Q: How does a small helical protein grip a surface that mixes acidic side chains, exposed backbone and nonpolar patches? That is the problem posed by this site on a type II toxin-antitoxin system HicB family antitoxin from Gammaproteobacteria.

The target: MYPHDYNITVRRMHDEDGACFEARVRELPDVAEYGETFQEAYELAIDTVETTAAALAERGKRMPAPAVVNDDHHV

The starting 85-residue minibinder: DRERRRARRRFIRFKNMFERRVRSWQKLFERYVDEVDIDEIRKIMTKLMEKFYEAFRNSDDPEVAAEPFREFDEMAREVFLKAAQ

A: The structures and binding changes here all come from computation, not measurement. Each step mutates the binder and is compared with the reference, the best design so far.

Q: Arg13, in the binder's first helix, touches target Asp17 and Gly18 and pairs with Glu36. With glutamine in its place, would binding get stronger?

A: Yes, it is predicted to, and this becomes the reference. Gln13 trades those contacts for a hydrogen bond to target Ala19's backbone, while binder Arg9 reaches Asp17. A shorter, neutral side chain may suit this loop.

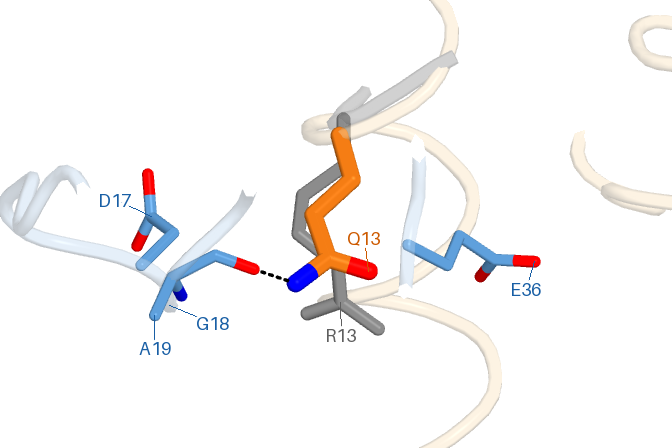
Glutamine (orange) in place of Arg13 (gray), with target Asp17, Gly18, Ala19 and Glu36 (blue). The close-ups each come from a single predicted structure, whose polar contacts are dashed; a bond that most other predictions lack is treated as absent in the text.

Q: Third-helix Arg77 pairs with target Glu33, hydrogen-bonds to Leu44, Asp47 and Thr48, and touches Thr51. Is a lysine variant going to bind worse?

A: Yes, worse in the model. Lysine keeps only the Thr51 contact, probably because it cannot reproduce arginine's spread of hydrogen bonds.

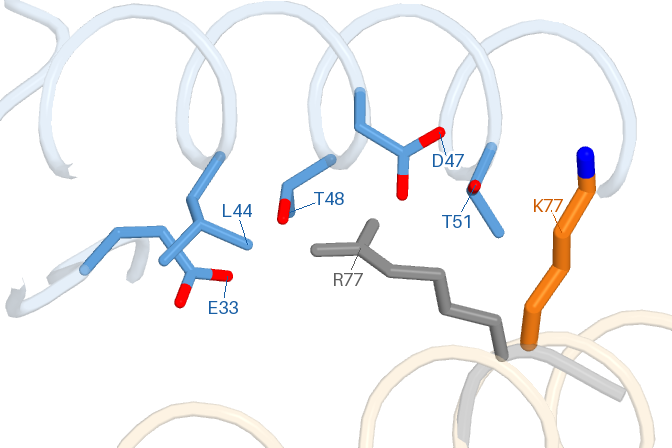
Lysine in place of Arg77, with target Glu33, Asp47, Thr48 and Thr51.

Q: Val22 has no lasting target contact, while Phe80 rests on the target helix at Thr51, Thr52 and Ala55. What would you expect from methionine in place of both?

A: Expect stronger binding, probably; both enter the reference. Met80 covers the same residues and Met22 makes no lasting contact. Binder Trp25 gains a hydrogen bond to target Glu33 as Arg77 releases it. Flexible side chains may let the helices resettle, but neither mutation can be credited alone.

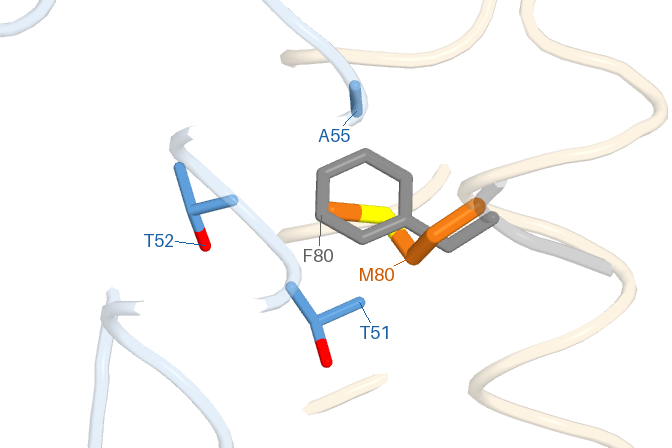
Methionine in place of Phe80, with target Thr51, Thr52 and Ala55.

Q: Arg77 now only grazes target Thr51. Any benefit from lysine in its place here?

A: No predicted benefit, no harm, so arginine stays. Lysine also grazes Thr51. With arginine's bonding network already gone, there seems little left to lose.

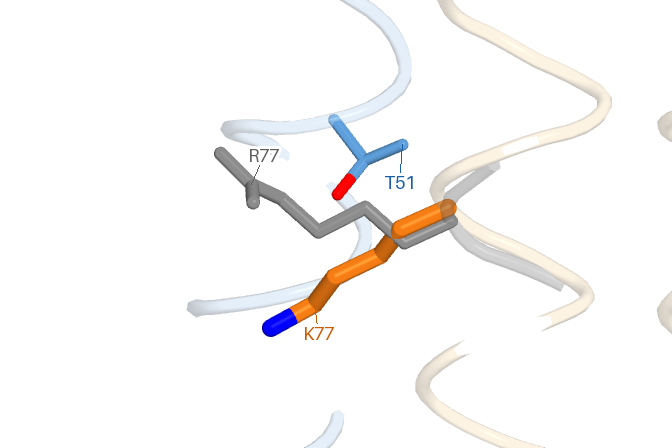
Lysine in place of Arg77, with target Thr51.

Q: Ser24 hydrogen-bonds to the backbone of target Asp30 and Ala32. Is complex formation favoured or disfavoured by glutamate in its place?

A: Strongly disfavoured, and the model cannot place the binder reliably. Glutamate is probably too long for this close approach, and it brings negative charge toward Asp30.

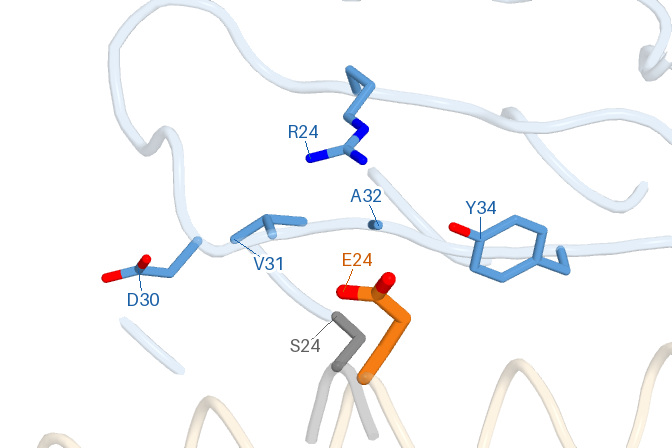
Glutamate in place of Ser24, overlaid on the reference pose, with target Asp30, Val31 and Ala32.

Q: Tyr32 lies against target Thr52 and Leu56, and its backbone hydrogen-bonds to Arg59. Does leucine in its place hurt?

A: Yes, it badly hurts predicted binding. Leu32 retains only Thr52, which binder Met80 stops touching. Leucine apparently lacks the ring's reach across this patch.

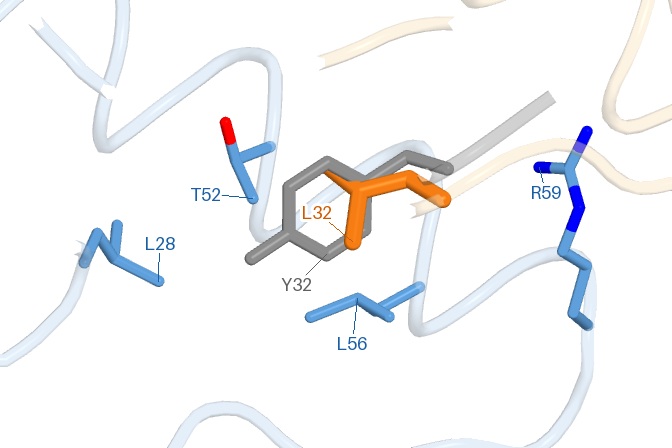
Leucine in place of Tyr32, with target Leu28, Thr52, Leu56 and Arg59.

Q: Arg20 contacts target Met13 and Tyr34 and pairs with Asp15; Arg31 pairs with target Asp30. With valine in place of both arginines, would binding get stronger?

A: No, it is predicted to weaken sharply, with no dependable bound arrangement. Valine cannot form salt bridges and suits helices less well, though the damage cannot be assigned to either position.

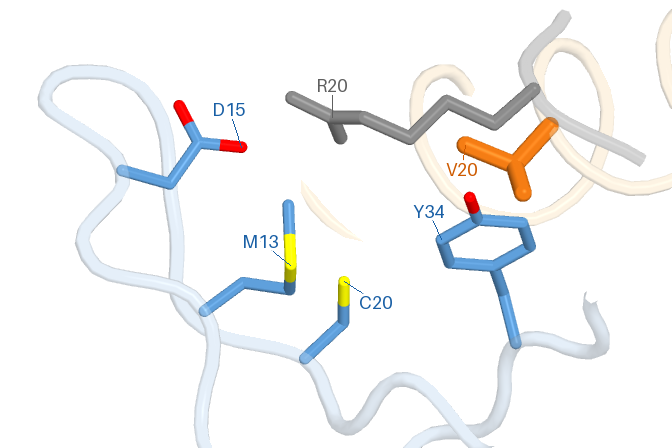
Valine in place of Arg20, overlaid on the reference pose, with target Met13, Asp15 and Tyr34.

Q: Lys27 has no consistent partner on the target. Is a variant with arginine in its place going to bind worse?

A: No, about equally by prediction, so lysine stays. Arg27 comes near target Arg24, whose like charge may offset any attraction to the acidic surface.

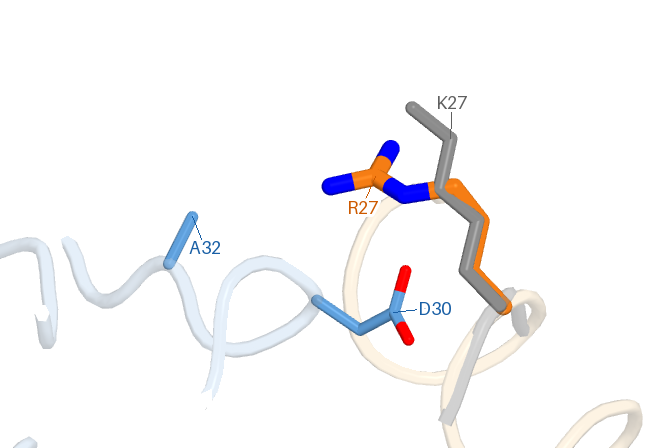
Arginine in place of Lys27, with target Asp30 and Ala32.

Q: Ile12 leans on target Asp17. What would you expect from asparagine in its place?

A: Expect roughly unchanged binding, and the same reference. Asn12 keeps the contact and adds a hydrogen bond to Asp17, which may merely replace bonds to water.

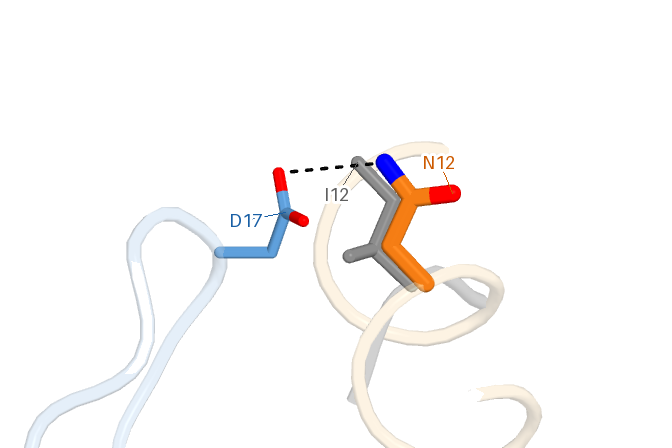
Asparagine in place of Ile12, with target Asp17.

Q: Asn16 hydrogen-bonds to target Asp15. Any benefit from tyrosine in its place?

A: Neither benefit nor harm is predicted, so it is not kept. Tyr16 lies against target Met13, Cys20 and Tyr34, but the hydrogen bond goes and binder Met17 leaves target Glu36. Gains and losses plausibly cancel.

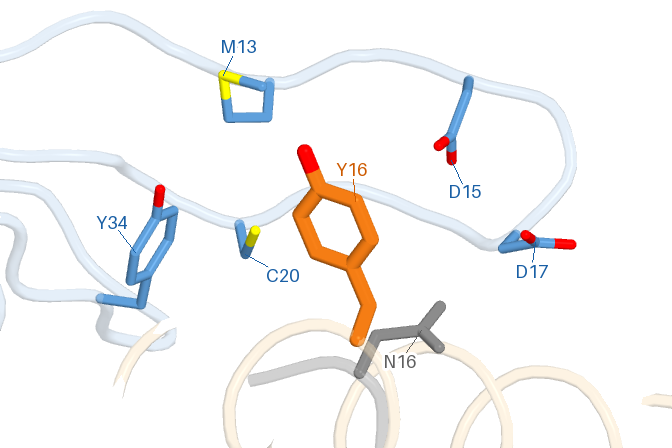
Tyrosine in place of Asn16, with target Met13, Asp15, Cys20 and Tyr34.

Q: Val33, in a binder loop, brushes target Arg59. Does phenylalanine in its place favour or disfavour the complex?

A: It strongly disfavours the modelled complex. Phe33 settles on target Ala55 and Arg59, while binder Tyr32 loses Thr52 and Arg59 and meets target Leu28. The new ring seems to dislodge a more valuable neighbour.

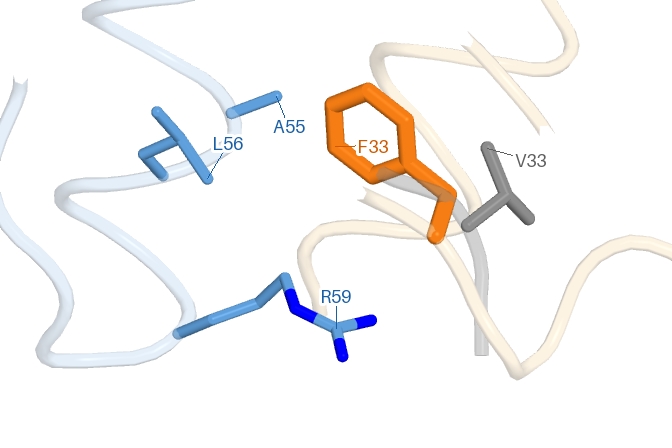
Phenylalanine in place of Val33, with target Ala55, Leu56 and Arg59.

Q: Third-helix Leu81 sits against target Ala54. Does glutamine in its place hurt?

A: Yes, computed binding falls steeply. Gln81 only skims target Ala54 and Glu58; a polar amide is probably a poor partner for alanine's methyl group.

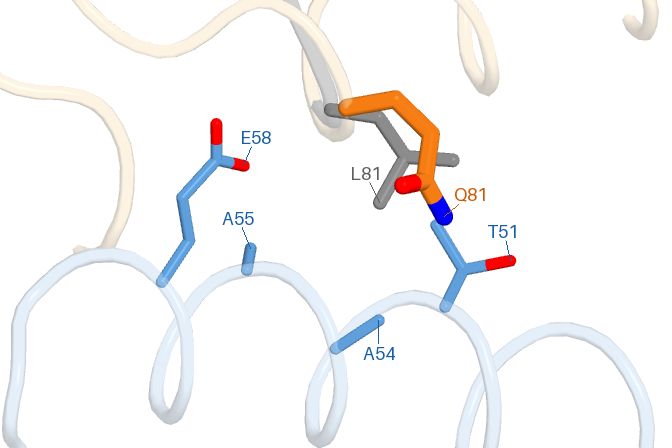
Glutamine in place of Leu81, with target Ala54 and Glu58.

Q: Arg21 pairs with target Glu33 and lies on Tyr34 and Leu44, while binder Lys27 remains unpartnered. With lysine in place of Arg21 and arginine in place of Lys27, would binding get stronger?

A: No, it is expected to weaken greatly. Lys21 keeps the salt bridge but loses the packing, and Arg27 pairs with target Asp30, still near target Arg24. Since Arg27 alone is neutral, losing Arg21's broad, flat tip is the likelier cause.

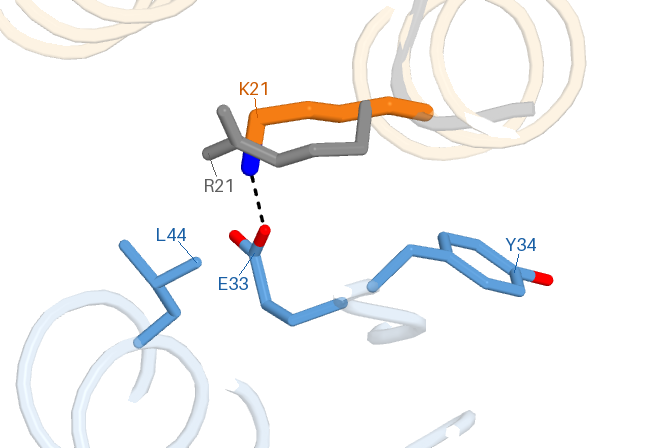
Lysine in place of Arg21, with target Glu33, Tyr34 and Leu44.

Q: Given those same Arg21 contacts, is a variant with glutamate there going to bind worse?

A: Yes, far worse in the prediction, which finds no convincing placement. Glutamate would presumably repel target Glu33 as well as give up arginine's packing.

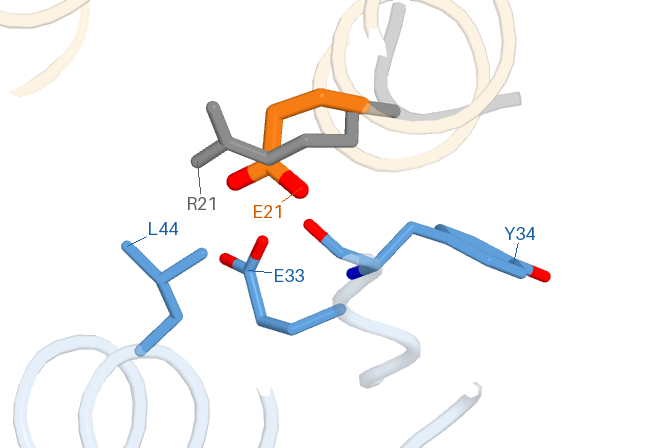
Glutamate in place of Arg21, overlaid on the reference pose, with target Glu33, Tyr34 and Leu44.

Q: What would you expect from glutamate in place of Tyr32, the partner of target Thr52, Leu56 and Arg59?

A: Expect much weaker binding, likely, and the bound geometry is uncertain. As with leucine, the ring is lost, and now a charge would face a largely nonpolar patch.

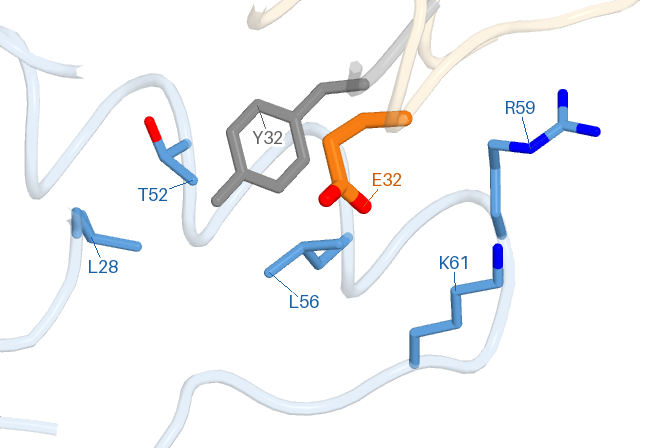
Glutamate in place of Tyr32, with target Thr52, Leu56, Arg59 and Lys61.

Q: Second-helix Met49 has no regular target contact. Any benefit from lysine in its place?

A: None. It's a predicted liability. Lys49 has no regular contact either, so the interface does not explain the loss.

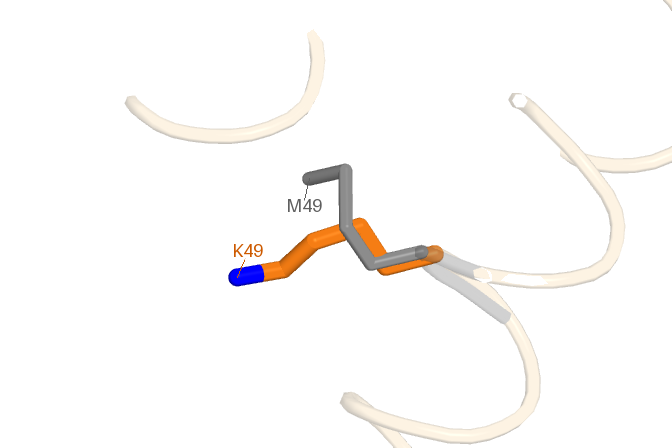
Lysine in place of Met49, with no target residue near enough to draw.

Q: First-helix Met17 covers target Cys20, Tyr34, Gly35 and Glu36. Is complex formation favoured or disfavoured by isoleucine in its place?

A: Favoured in the model, making this the reference. Ile17 covers the same residues, although binder Arg10 loses its salt bridge to Glu36 and binder Ser24 its bond to target Asp30. The contacts don't explain the gain; perhaps a stiffer side chain gives up less freedom on binding.

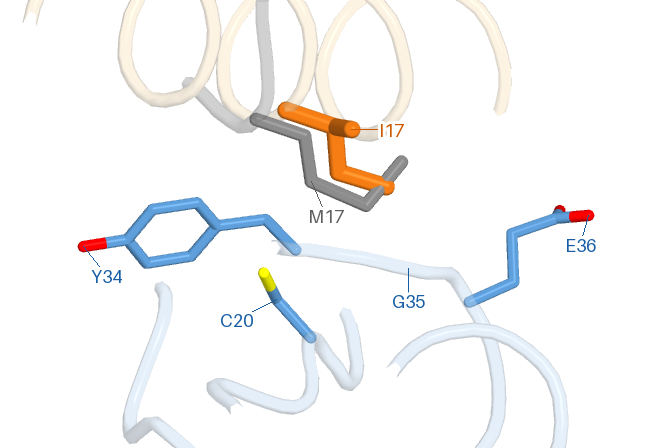
Isoleucine in place of Met17, with target Cys20, Tyr34, Gly35 and Glu36.

Q: Third-helix Asp73 has no persistent target contact. Does histidine in its place hurt?

A: Yes, it hurts predicted binding severely. His73 just brushes target Leu44 and Asp47, which hardly accounts for so large a loss.

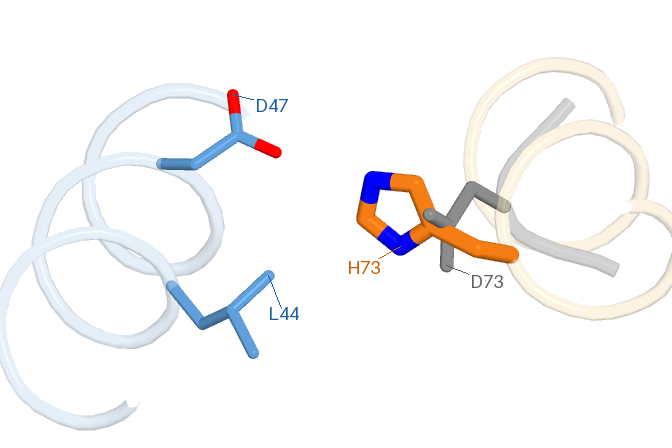
Histidine in place of Asp73, with target Leu44 and Asp47.

Q: Which design comes out best?

A: The one carrying Gln13, Ile17, Met22 and Met80. It is predicted to bind far better than the start, with a confidently modelled interface.

Its sequence: DRERRRARRRFIQFKNIFERRMRSWQKLFERYVDEVDIDEIRKIMTKLMEKFYEAFRNSDDPEVAAEPFREFDEMAREVMLKAAQ

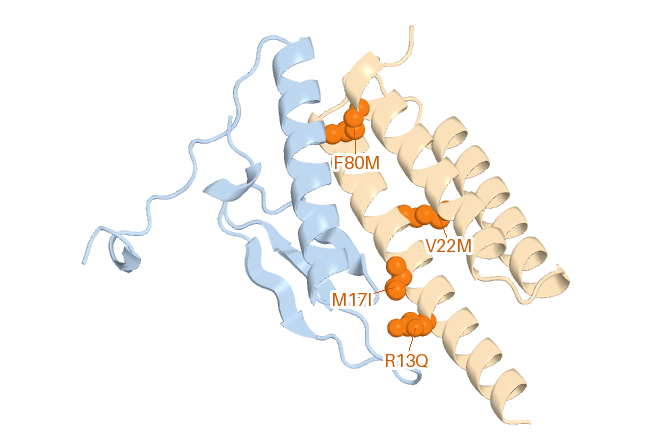
The final complex, with the target pale blue, the binder pale orange and the changed side chains as orange spheres.

Q: What does this target want from a binder?

A: Along the first helix, the predictions favour glutamine at 13 beside the target's loop, isoleucine at 17 on its strand, and small, polar Ser24 against its backbone. They favour arginines facing its acids: Arg21, which supplies both charge and packing, and Arg20 and Arg31, judged only together. Against the target's helix, they favour aromatic Tyr32 and nonpolar Leu81, plus Met80 in company with Met22.

They argue against glutamate at 21, 24 or 32, a smaller side chain at 32, a bulky ring at 33 and a polar amide at 81. Met49 and Asp73 are also best retained, despite having no lasting contact with the target.